# Mutating a minibinder against a tail fiber assembly protein

The target is a tail fiber assembly protein: MSSYALIKDKKVINTIVWAGPKDSPMDFGDGITYAEIPDDTGTNPSIGWGYEDSKFIEPPMTEEEIDDLKSQNISNNLSIKSSLIAEATQDVVPWQTKLLLGRKLTAAETEKLNEILDYIDALNIINANTDKSILWPVKP

The starting minibinder is: SNEYEILVIMINQDENGRNYALIFLQPPDGELEEYEVYFTEDEDGEIYFEESDLSPEIAERVEEIIKEHLRKRRR

Backbone model:
């Protein structure tokens, strides 16, 4: 049994599982034809797709769908920035505590702390309120 | 074979958005039979038929076919 599209007025109105026209001739109603859906990874025709010249035609993304995708990209960028800053901030808490208690950091600890602070500064400068891909600074 | 053959499975929705399957079976010694069976789908994609005249064996086979068909629709 294979997947078939039912087609009316050059549009896919349903997808079905069917033994096929040779093994199971069927009449799906006036104006309804069929086309086998290939079991490959290249296409996945669904209800609402077009069908013309023996080819399935993917519908274009709506303006609302485009706007939703942009909003999600912005939300993801803002979330990534917040998470990177929070993680780096937590990494320096032990050194901050040492300094608050009047302890001294080693030269190596001071160098690493400065690297992490520079990283946080670089993150803060980035405007994540964008739908574009961002190249994030590498955590030291 | 002396067994029912599954020829067509179509998934539809009624006016209230409830899923049902139209199932066409070929008995070994009779005319084509049509069944209309309402079903639900859980979070894992498992299919559960509501009350129907289908034998448990055929119902299980059809449920698995519907599960795979719906998985393909969502790809």
């Amino acid at each position: 049994m294979s997947s078939y599209a039912l087609i009316k007025d050059k549009k896919v109105i349903n997808t079905i599982v069917w033994a096929g026209p040779k093994d199971s001739p069927m009449d799906f109603g006036d104006g309804i034809t069929y086309a086998e859906i290939p079991d490959d990874t290249g296409t996945n025709p669904s209800i609402g797709w077009g069908y013309e010249d023996s080819k399935f035609i993917e519908p274009p993304m709506t303006e609302e769908e485009i706007d939703d995708l942009k909003s999600q990209n912005i939300s993801n960028n803002l979330s990534i920035k917040s998470s990177l800053i929070a993680e780096a901030t937590q990494d320096v808490v032990p050194w901050q505590t040492k300094l608050l208690l009047g302890r001294k950091l080693t030269a190596a600890e001071t160098e690493k702390l400065n690297e992490i602070l520079d990283y946080i500064d670089a993150l803060n400068i980035i405007n994540a309120n964008t739908d574009k891909s961002i190249l994030w600074p590498v955590k030291p | 074979s002396n067994e029912y053959e599954i020829l067509v499975i179509m998934i539809n929705q009624d006016e209230n958005g409830r899923n049902y399957a139209l199932i066409f079976l070929q008995p070994p010694d009779g005319e084509l039979e049509e069944y209309e069976v309402y079903f639900t789908e859980d979070e894992d994609g498992e299919i559960y038929f509501e009350e129907s005249d289908l034998s448990p064996e055929i119902a299980e086979r059809v449920e698995e076919i519907i599960k795979e068909h719906l998985r393909k629709r969502r790809r």

All structures and effects on binding are computed rather than measured, with each outcome judged from how the predicted interface is rated.

## The first strand

The first mutant carries Met10→Phe, at a binder strand position that rests against target Ile16 and Phe28. It is predicted to bind far worse than the starting design, which remains the incumbent. Phe10 keeps both partners and reaches target Leu6, but His69 and Arg73 of the binder's helix lose hydrogen bonds around target Asn14 and Thr15. The rigid ring may shift the binder where flexible methionine fits easily.

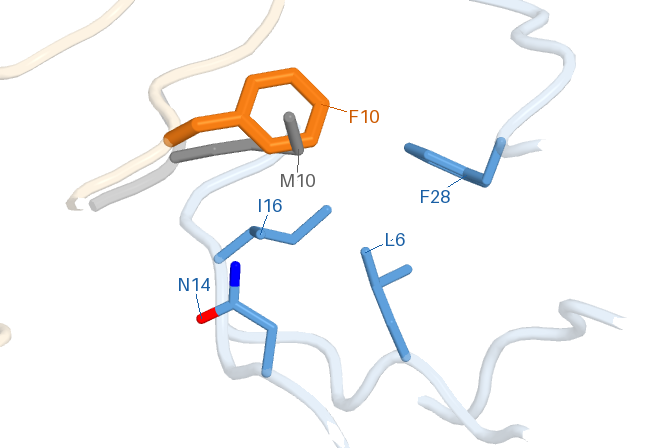
Met10→Phe beside target Leu6, Ile16 and Phe28, with the old side chain gray, the new one orange and target residues blue. The close-ups each come from a single predicted structure, whose polar contacts are dashed; the text goes by what most predictions agree on, which may be fewer bonds.

The next mutant combines Leu7→Gln and Leu32→Arg. Leu7 forms a backbone hydrogen bond with target Ala19 and touches Ser24, while loop residue Leu32 only grazes target Met26. Predicted binding is much weaker. No reliable bound arrangement emerges, and the two effects cannot be separated.

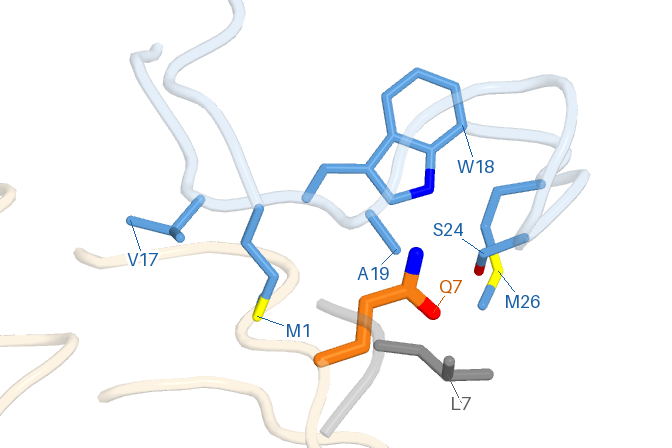
Leu7→Gln superimposed on the incumbent's pose, near target Ala19 and Ser24.

Leu7→Glu and Leu32→Pro replace the same leucines, the first beside target Ala19 and Ser24, the second near Met26. This mutant is also predicted to bind far worse, and its placement is uncertain. A polar residue at position 7 may suit the strand pairing poorly, although the loop mutation could contribute.

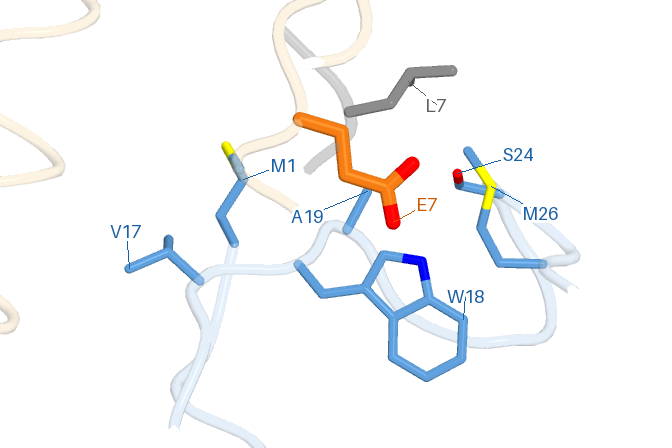
Leu7→Glu overlaid on the incumbent's pose, with target Trp18, Ala19 and Ser24.

Val8→Leu and Gln13→Lys both fall in the first strand. Val8 lies against target Trp18 and Met26, whereas Gln13 has no lasting partner. The mutant is predicted to bind better and becomes the incumbent, carrying both mutations forward. Leu8 adds target Ile16 to its contacts, and binder Arg73 exchanges its hydrogen bonds to target Asn14 and Thr15 for packing against Thr15. Since Lys13 makes no stable contact, fuller hydrophobic packing by leucine is the likelier explanation, though it is not tested alone.

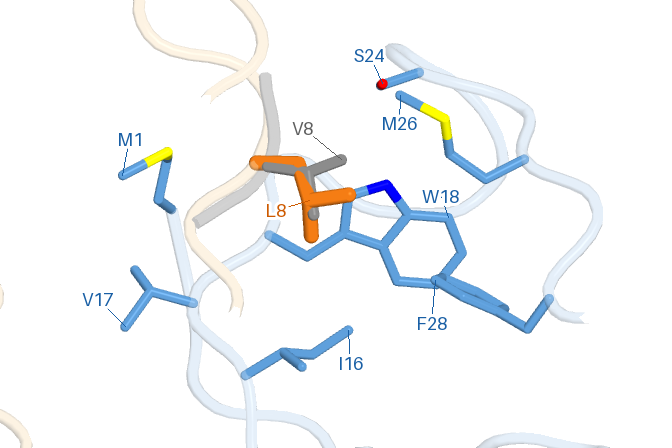
Val8→Leu among target Ile16, Trp18 and Met26.

## The sheet and the adjoining helix

Phe24→Ala removes a ring from the binder's second strand, where it contacts target Met26. Predicted binding becomes far weaker, with no dependable model of the complex. Alanine is probably too short to cover the methionine, and may also support the binder's fold less well.

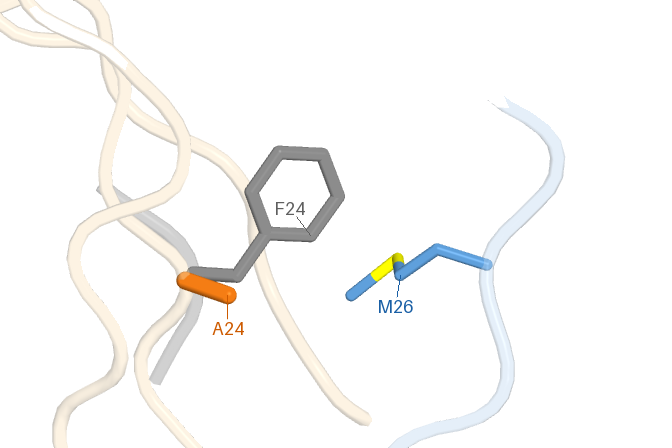
Phe24→Ala placed on the incumbent's pose, beside target Met26.

Ile6→Trp is paired with His69→Asn. In the first strand, Ile6 touches target Met1; in the helix, His69 hydrogen-bonds to target Thr15 and lies across Thr15, Ile16 and Val17. The pair is predicted to bind much worse and cannot be positioned with confidence. Tryptophan may be too bulky, or asparagine too small to replace the histidine ring.

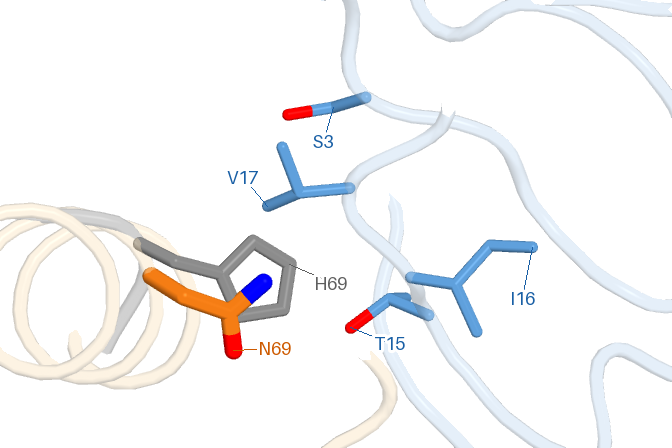
His69→Asn with target Thr15, Ile16 and Val17.

Leu7→Asn and Phe24→Trp alter the residue beside target Ala19 and Ser24 and the ring against target Met26. Predicted binding is far weaker, and the bound geometry is unresolved. This fits a preference for leucine at position 7, but crowding by tryptophan is also possible.

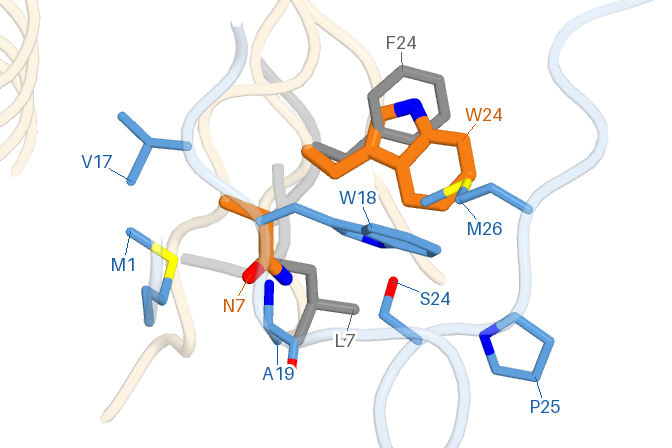
Leu7→Asn and Phe24→Trp superimposed on the incumbent's pose, near target Ala19, Ser24 and Met26.

Leu7→Glu, again beside target Ala19 and Ser24, now accompanies Lys72→Asp, at a helix residue whose backbone bonds to target Asn44. The mutant is predicted to bind far worse, with no trustworthy pose. Position 7 may be responsible, but aspartate could also repel target Asp39, the salt-bridge partner of Lys72 in the starting design.

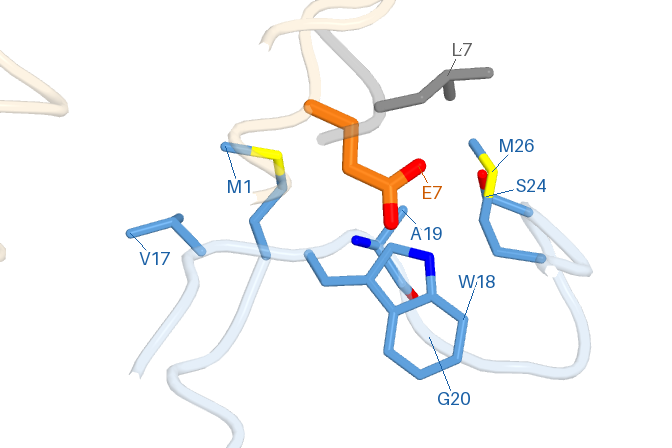
Leu7→Glu overlaid on the incumbent's pose, near target Ala19, Gly20 and Ser24.

Phe24→Glu and His69→Phe change the binder's contacts with target Met26 and with Thr15 through Val17, respectively. Predicted binding is weaker. Both new side chains preserve the packing, but Phe69 loses histidine's hydrogen bonds to Thr15. Binder Ile6 also leaves target Met1, and Ile11 and Asn12 stop bonding to target Asn14, suggesting that packing alone at the mutated sites does not keep the strand fully seated.

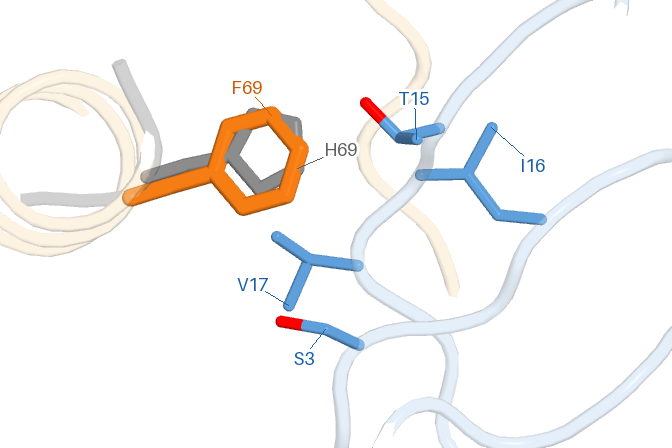
His69→Phe beside target Ser3, Thr15, Ile16 and Val17.

## The helix and the strand beside it

Asn12→Ser is combined with Arg73→Trp. Asn12 hydrogen-bonds to target Asn14, while Arg73 touches target Thr15 and Ile37 and bonds to Asn44. This combination is predicted to bind worse. Trp73 settles against target Thr15 and Ser46, but Ser12 has no stable partner, and binder Ile11 loses its backbone bond to Asn14. Lost polar contacts at either site could account for the decline.

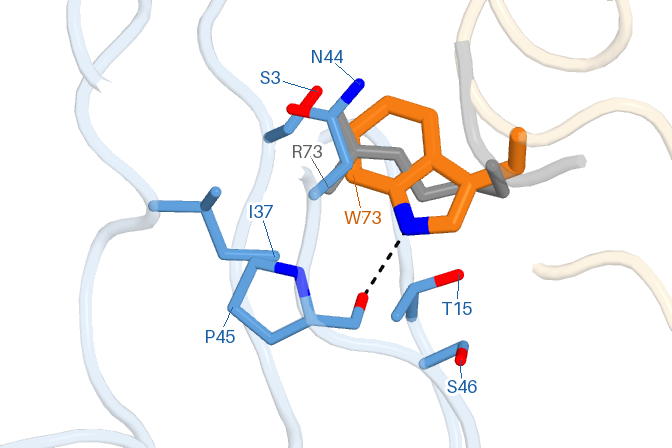
Arg73→Trp among target Thr15, Ile37, Asn44 and Ser46.

Ile65→Phe enlarges a helix residue that leans on target Val17. Predicted binding is about the same, so the incumbent stands. Phe65 additionally reaches target Met1, and binder Arg73 trades its packing on target Thr15 for hydrogen bonds to Asn14 and Thr15. The site appears to accept either hydrophobic residue.

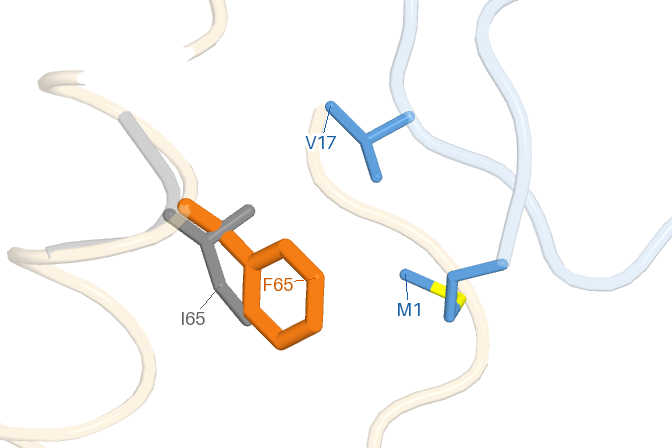
Ile65→Phe with target Met1 and Val17.

Arg73→Thr shortens the side chain that meets target Thr15, Ile37 and Asn44. The mutant is predicted to bind about equally well and is not retained. Thr73 still touches Thr15, and binder His69 and Lys72 gain contacts with target Ser3. These may offset their lost backbone-mediated bonds and the separation of binder Met10 from target Phe28.

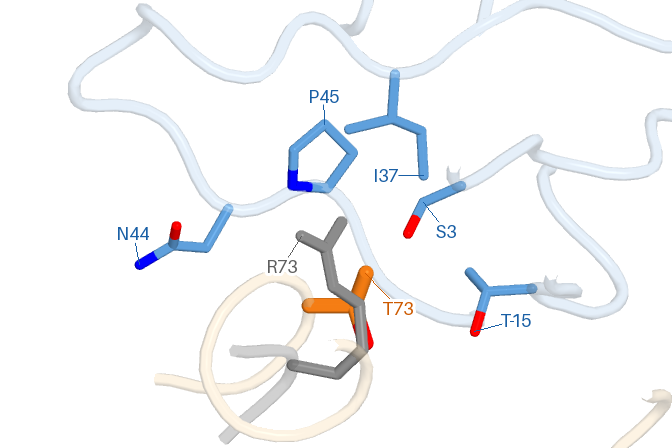
Arg73→Thr near target Ser3, Thr15, Ile37 and Asn44.

Leu8→Trp and Arg73→Leu replace the leucine nestled against target Ile16, Trp18 and Met26 and the arginine beside target Thr15, Ile37 and Asn44. Much weaker binding is predicted, without a well-defined complex. Because position 73 tolerates threonine, overfilling at position 8 seems the more likely cause.

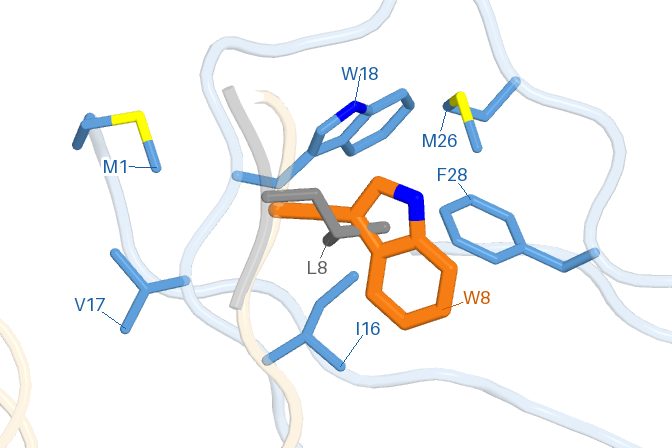
Leu8→Trp among target Ile16, Trp18, Met26 and Phe28.

## The margins of the sheet

Ile11→Pro changes a first-strand residue whose backbone hydrogen-bonds to target Asn14. Predicted binding is stronger, and this mutant becomes the incumbent. Pro11 keeps that bond. Binder Arg73 switches from packing against target Thr15 to hydrogen bonding with it and touches target Ile47, while binder Asn12 and Lys72 lose their bonds to target Asn14 and Asn44. Proline restricts backbone rotation and may hold a favorable shape here, although the contacts alone do not explain the gain.

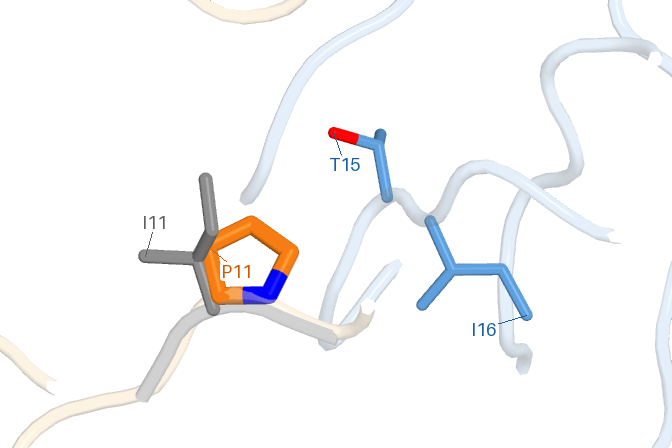
Ile11→Pro beside target Thr15 and Ile16.

Glu3→Asp shortens an acidic loop residue with no persistent target contact. Predicted binding is essentially unchanged, and Glu3 stays. Aspartate likewise finds no partner, as might be expected for a conservative mutation away from the interface.

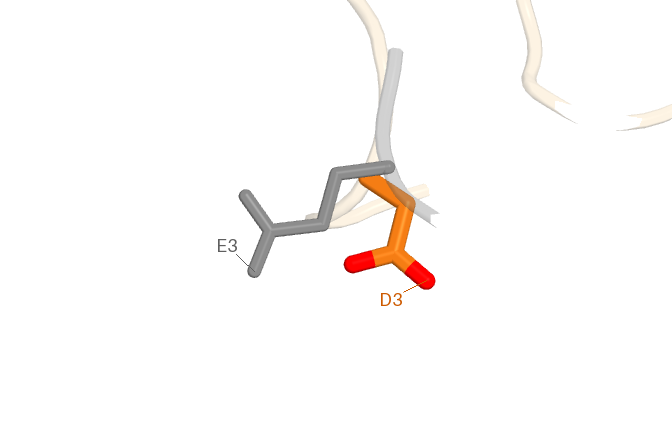
Glu3→Asp, with no target residue near enough to show.

Phe24→Lys and Gln26→Arg place positive charges on the second strand, where Phe24 meets target Met26 and binder Gln26 has no regular target contact. The mutant is predicted to bind about as well as the incumbent, which is kept. Lys24 still lies against Met26, and Arg26 bonds to the backbone of target Asp23. Lysine's long hydrocarbon stem may stand in for the ring, or the new bond may compensate for its loss.

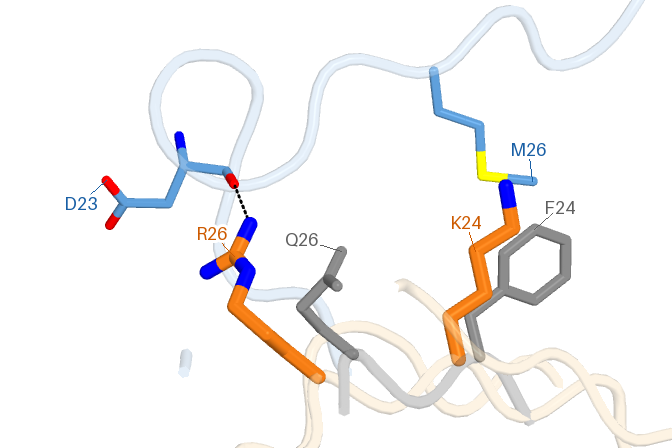
Phe24→Lys and Gln26→Arg with target Asp23 and Met26.

## The interface as a whole

The best design carries Val8→Leu, Ile11→Pro and Gln13→Lys. Its interface is modelled with confidence, and it is predicted to bind far better than the start.

Its sequence is: SNEYEILLIMPNKDENGRNYALIFLQPPDGELEEYEVYFTEDEDGEIYFEESDLSPEIAERVEEIIKEHLRKRRR

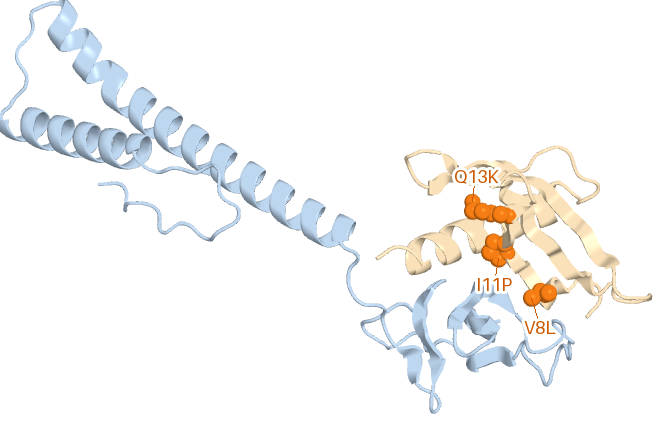
The final complex, with the target pale blue, the binder pale orange and side chains that differ from the start as orange spheres.

The predictions favor a binder strand that pairs, through the backbones of Leu7 and Ile9, with target Ala19 and Val17. Along it they prefer medium-sized hydrophobic side chains: Leu8 against target Ile16, Trp18 and Met26, and Met10 against target Ile16 and Phe28. Proline is favored at position 11, and position 24 appears to need enough length to reach target Met26, though not necessarily a ring.

On the binder's helix, the predictions favor His69, which both packs and hydrogen-bonds at target Thr15. Isoleucine or phenylalanine at position 65 covers target Val17, Lys72 complements target Asp39, and position 73 accepts arginine or threonine. The clearest choices to avoid are phenylalanine at binder position 10 and alanine at 24. Polar residues at 7, tryptophan at 6 or 8, replacement of His69 and aspartate at 72 also accompany weaker predicted binding, although each is seen only alongside another mutation.